The target is a bacterial ASCH domain-containing protein.

Target sequence: MKGLIIKPNWADLILSGKKTWEIRGSNTKIRGTIALIKSGTGMIFGTAVLTKSFHVTQTALDQGFRNHRIPETVEITYEKPHVWELTAVKRFEEPIPYTHPKGAVIWVNLPDELF

Starting binder sequence: GNGYEFSDFTEEEQAELRELAEAFLENYKKRNEAKARIKKNGKKEKDVDKYEMLEDDLDIMMGDRKFRKFLPLFLKEKGITLN

The two are predicted to dock like this:
């Protein structure tokens, strides 16, 4: 299973179901169930289903707070921001440790037996 | 150059961007190693999957305007050339 590394504050919004749009700097071809990792913790906190990846305009970002939960005070520095749409969130009762690969900042390959 | 200097970034920004640049170099190396294994051994699912994941990582990092401005300065300082 692939794990997505997310800053803890944004990960909590995803895990609660409030944030369905993860904003990233490019498209992804990855789909289906992914693990949700809080950056810096060495731990997996749940799963979600990555259903879509699409480019968004600034207008769509300005109108999309309910989905992305990013305040206007936070600068989005991406040249071409993309929505990675996350659904079917499952929060684990206890986080699961994993071995963090050296240099990984976005994606991690995780052994399926962890789940 | 690209017309930028290290002084165009705050100390906090430089510290964060240097850590990201080190991670970029590690991922760049791993991506090239996966590509080399595919060329040598054919398109094994494990190697193709790793290559595509690392491509996503590099593409996302290069999608950030601030990082894109910083990376060439870091590479020049380190004497590194990428291919």
């Amino acid at each position: 299973m692939k794990g997505l590394i997310i800053k803890p504050n944004w990960a909590d919004l995803i895990l609660s179901g409030k944030k369905t749009w993860e904003i990233r700097g490019s498209n992804t071809k990855i789909r289906g169930t992914i693990a949700l990792i809080k950056s810096g913790t060495g731990m997996i906190f749940g799963t979600a289903v990555l259903t879509k990846s699409f480019h968004v305009t600034q207008t769509a970002l300005d109108q999309g707070f309910r989905n992305h939960r990013i305040p206007e005070t936070v600068e989005i520095t991406y040249e071409k921001p993309h929505v990675w749409e996350l659904t079917a969130v499952k929060r684990f009762e206890e986080p699961i440790p994993y071995t963090h690969p050296k240099g990984a900042v976005i994606w991690v390959n995780l052994p399926d037996e962890l789940f | 150059g690209n017309g930028y200097e290290f002084s165009d970034f705050t100390e906090e920004e430089q510290a964060e961007l240097r850590e990201l640049a080190e991670a970029f170099l590690e991922n760049y190396k791993k991506r090239n190693e996966a590509k080399a294994r595919i060329k040598k051994n054919g398109k094994k699912e494990k190697d193709v999957d790793k290559y595509e994941m690392l491509e996503d990582d590099l593409d996302i990092m290069m999608g950030d305007r601030k990082f894109r401005k910083f990376l060439p300065l870091f590479l020049k300082e380190k004497g590194i050339t990428l291919n």

All structures and binding outcomes here are predictions from computer-modelled interfaces, not measurements.

## Trial 1: M61W

With M61W, the binder is predicted to hold far more loosely than the starting design, which remains the working design. M61, in the binder's second helix, rests against target V105. With tryptophan there, no reliable binding arrangement emerges, perhaps because the rigid ring cannot fit where a flexible methionine does.

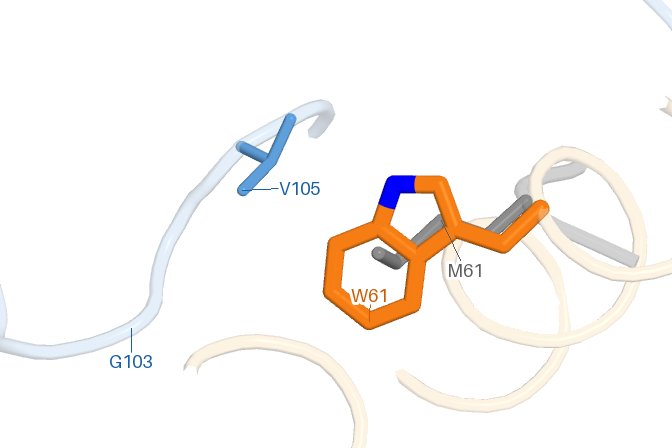
M61W beside target G103 and V105, with the old side chain gray, the new one orange and target residues blue. These views use one predicted model apiece and draw its polar contacts as dashes; a bond that most other predictions lack is treated as absent in the text.

## Trial 2: D56L

Under D56L, predicted affinity falls sharply, and the mutation is dropped. Binder D56, in helix 2, hydrogen-bonds to target T28 and W107. Leucine's side chain cannot make such bonds, and the variant cannot be placed with confidence, suggesting that this site prefers a polar group.

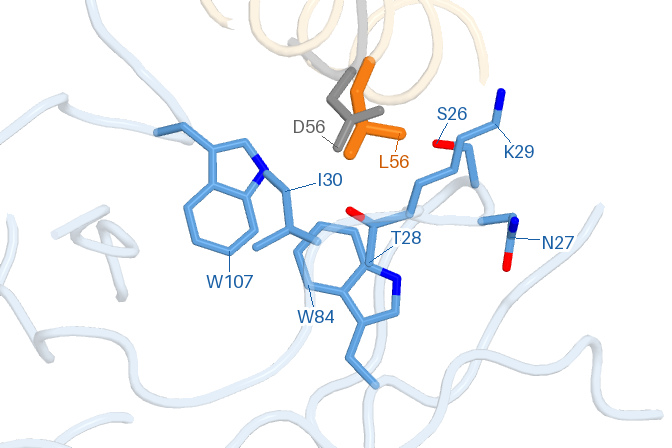
D56L, overlaid on the earlier design's pose, near target T28, K29 and W107.

## Trial 3: E26Q

Consider E26Q, which leaves predicted binding about the same and is not adopted. Binder E26, in helix 1, lies against target K102 and G103. Glutamine keeps the first contact and hydrogen-bonds to the G103 backbone, so a neutral side chain of equal length appears adequate.

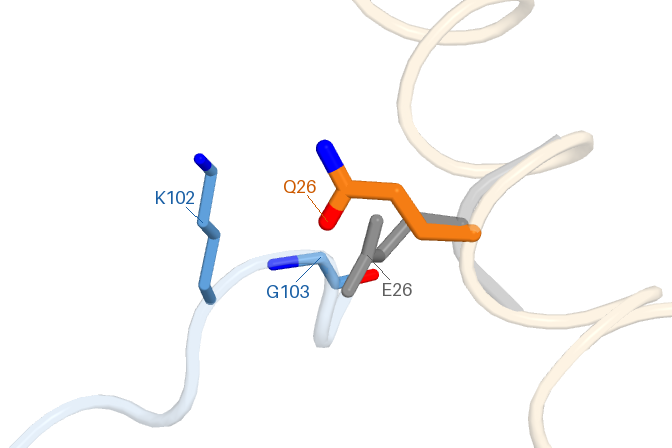
E26Q beside target K102 and G103.

## Trial 4: I60D

I60D is expected to bind far more tightly and becomes the working design. Binder I60, in helix 2, touches target W84 and I106. Aspartate gives up W84, keeps I106 and hydrogen-bonds to the backbone of target G25. Elsewhere, binder L20 meets target V105, and binder D57 gains bonds to the target backbone at V105 and I106. Satisfying a loop's backbone may be worth more here than hydrophobic contact.

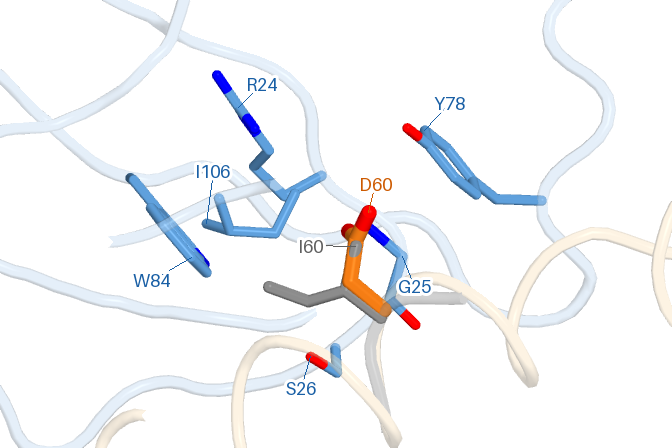
I60D among target G25, S26, W84 and I106.

## Trial 5: M53L

Under M53L, computed affinity holds steady, and methionine stays. At this helix 2 position, both hydrophobic side chains fit against target K2, W107, V108 and N109. Binder D56 loses its hydrogen bonds to target T28 and W107, while binder D49 and D60 gain bonds to target N109 and S26, respectively. These shifts may offset each other.

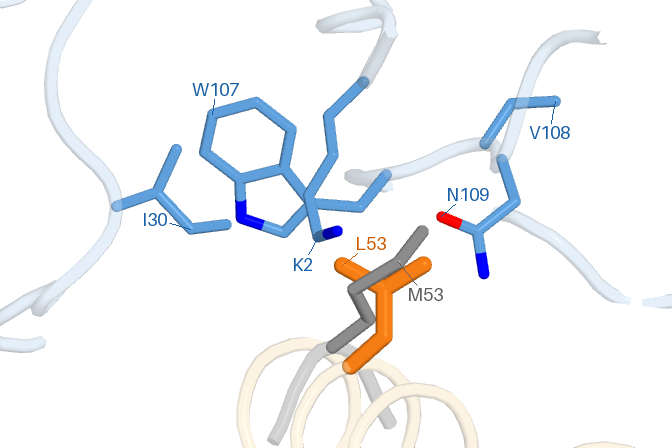
M53L beside target K2, W107, V108 and N109.

## Trial 6: D57T

Take D57T, which is predicted to help binding and is carried forward. Binder D57, in helix 2, hydrogen-bonds to the target backbone from V105 to W107, whereas threonine keeps only the packing against I106. Although some other contacts also disappear, binder D60 gains contact with target R24 and a bond to the target S26 backbone. Better seating of D60 may contribute, but the contacts do not fully explain the gain.

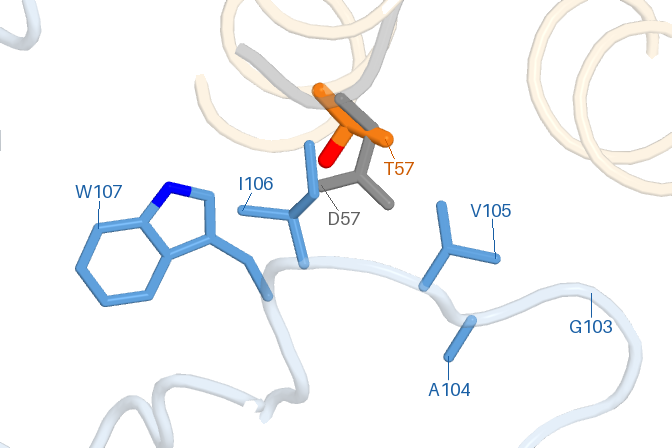
D57T beside target V105, I106 and W107.

## Trial 7: N27H

N27H gives a much looser binder in the prediction and is discarded. Binder N27, in helix 1, hydrogen-bonds to the backbone of target G103. Histidine yields no dependable model of the complex, possibly because its ring is too bulky for so close an approach.

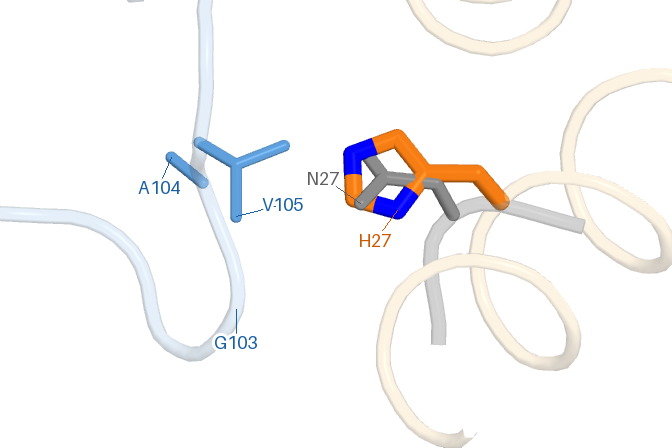
N27H near target G103, A104 and V105.

## Trial 8: D64V

Under D64V, modelled affinity drops steeply, so aspartate stays. Binder D64, in the loop between helices 2 and 3, hydrogen-bonds to target T77 and touches Y78. Valine keeps only the Y78 contact, and a new salt bridge from binder R65 to target E75 does not compensate. The lost bond may be responsible, or the branched valine may strain the loop.

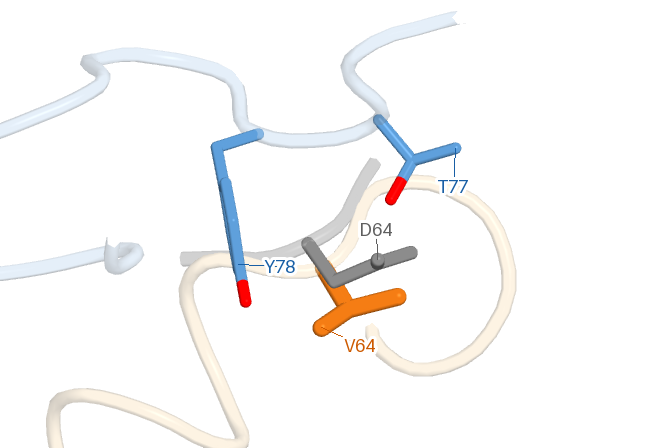
D64V beside target T77 and Y78.

## Trial 9: A23L

Consider A23L, which hurts predicted binding and is set aside. Binder A23, in helix 1, sits against target G103. Leucine also reaches target V105, but binder E26 loses its packing against target K102 and G103, and binder T57 leaves target I106. The larger side chain plausibly wedges the surfaces apart.

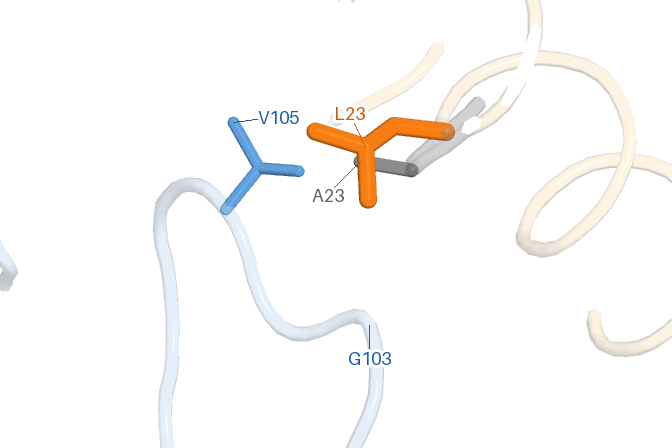
A23L beside target G103 and V105.

## Trial 10: D60I

The reversion D60I is expected to bind more loosely than the working design and is not kept. Isoleucine touches target S26, W84 and I106 but forfeits aspartate's hydrogen bonds to the G25 and S26 backbone. This supports the inference that the target loop prefers a polar partner.

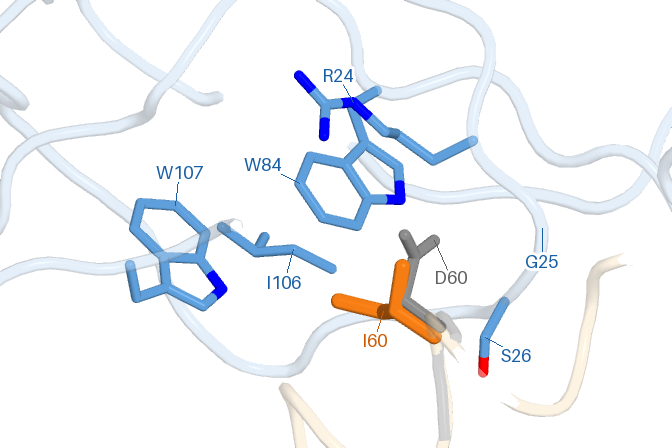
D60I among target G25, S26, W84 and I106.

## Trial 11: D56E

Under D56E, predicted affinity rises, and the mutation joins I60D and D57T in the working design. Binder D56 hydrogen-bonds to target T28. Glutamate keeps that bond, packs against T28 and also bonds to the backbone of target K29, while binder D60 adjusts its hold on target G25 and S26. The extra methylene probably brings the carboxylate within reach of the backbone.

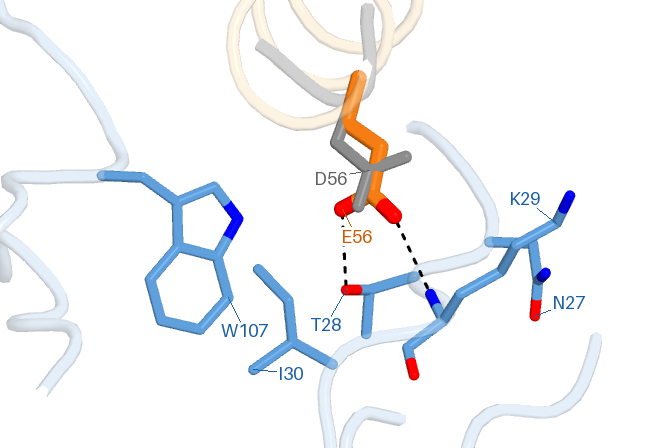
D56E beside target T28, K29 and W107.

## Trial 12: E26N

Take E26N, which is computed to weaken binding and is dropped. In the working design, binder E26 forms a salt bridge with target K102 and lies against K102 and G103. Asparagine replaces these contacts with a bond to the K102 backbone. Since neutral glutamine is tolerated in the starting design, lost reach may matter more than lost charge.

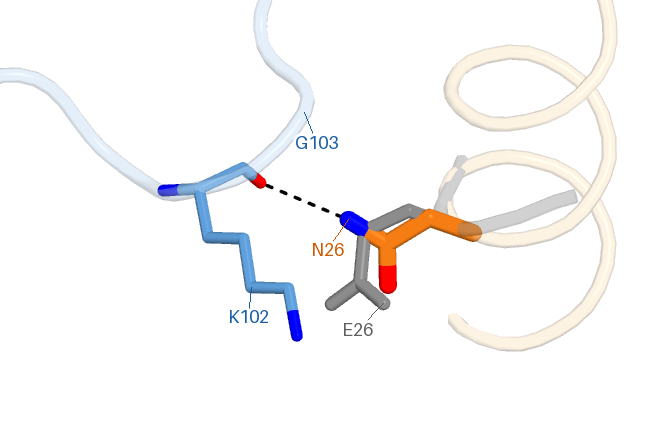
E26N beside target K102 and G103.

## Trial 13: E56M

E56M is predicted to loosen binding, so glutamate stays. Methionine touches target I30 but gives up the hydrogen bonds to target T28 and K29. As with leucine at this position, a nonpolar side chain seems a poor match for the loop's polar groups.

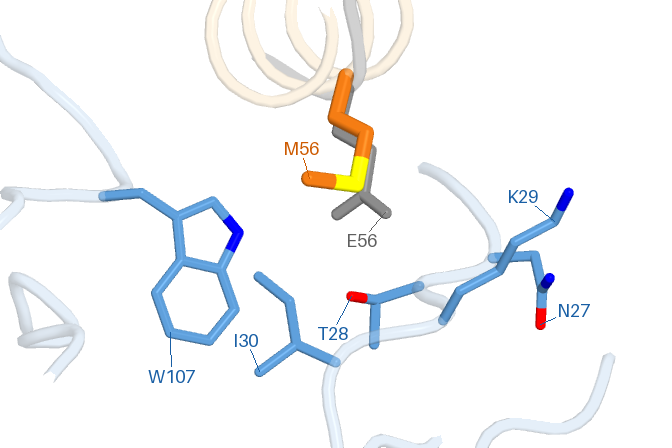
E56M near target T28, K29 and I30.

## Trial 14: G63Y

Under G63Y, computed affinity falls greatly, and glycine is retained. Binder G63 ends helix 2 and shares a backbone hydrogen bond with target E79. Tyrosine preserves it and adds contact with target G25 and S26, so the contacts do not explain the loss. The helix end may need a conformation that glycine adopts more easily.

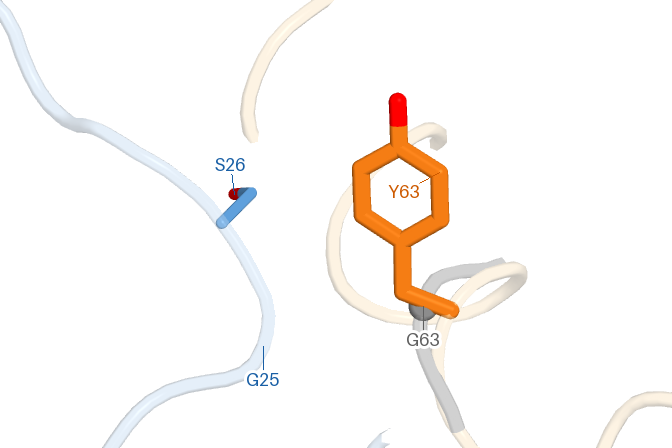
G63Y beside target G25 and S26.

## Trial 15: D60L

Consider D60L, which harms modelled binding and is not adopted. Leucine rests against target G25, S26, W84 and I106 but makes none of aspartate's hydrogen bonds, and binder T57 loses contact with target I106. As with isoleucine, nonpolar packing appears unable to replace those bonds.

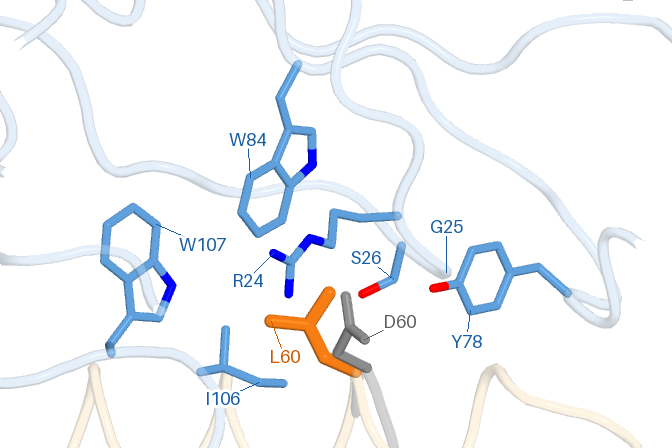
D60L among target G25, S26, W84 and I106.

## Trial 16: R68M

R68M is predicted to bind on par with the working design, which stays unchanged. Binder R68, in helix 3, forms a salt bridge with target E79, whereas methionine finds no lasting partner. The bridge apparently adds little, as is common for ion pairs exposed to water.

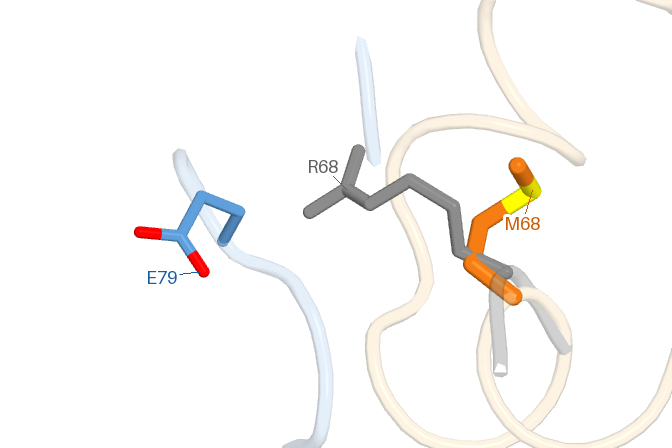
R68M near target E79.

## What the target wants

The best design carries D56E, D57T and I60D and is predicted to bind far better than the starting design, with a confidently modelled interface.

Final sequence: GNGYEFSDFTEEEQAELRELAEAFLENYKKRNEAKARIKKNGKKEKDVDKYEMLEETLDDMMGDRKFRKFLPLFLKEKGITLN

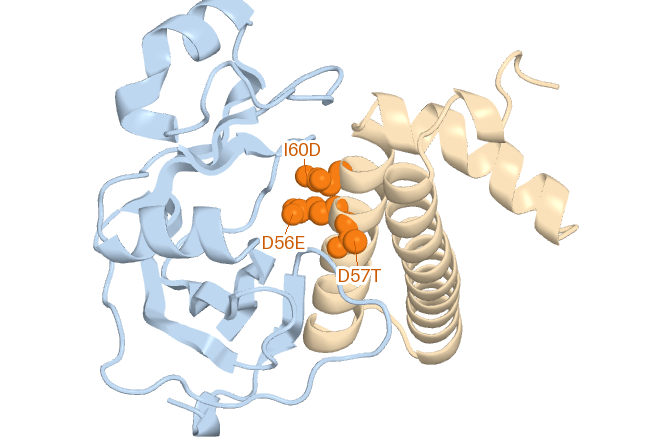
The final complex, with the target pale blue, the binder pale orange and the side chains changed by D56E, D57T and I60D as orange spheres.

The predictions favor carboxylates on binder helix 2 that hydrogen-bond to the target loop from G25 to K29: aspartate at 60 and the longer glutamate at 56. On the same helix, they prefer threonine to aspartate at 57, against target I106, and methionine to tryptophan at 61, against target V105. Binder position 53 accepts methionine or leucine.

Facing target K102 and G103, they favor a small alanine at binder position 23, the reach of glutamate or glutamine at 26, and asparagine at 27. Along target T77 to E79, they favor keeping binder G63 and D64, while the salt bridge from binder R68 seems dispensable. They argue against hydrophobic replacements at binder positions 56, 60 and 64, a shorter side chain at 26, and added bulk at 23, 27, 61 and 63, even where it creates new contacts.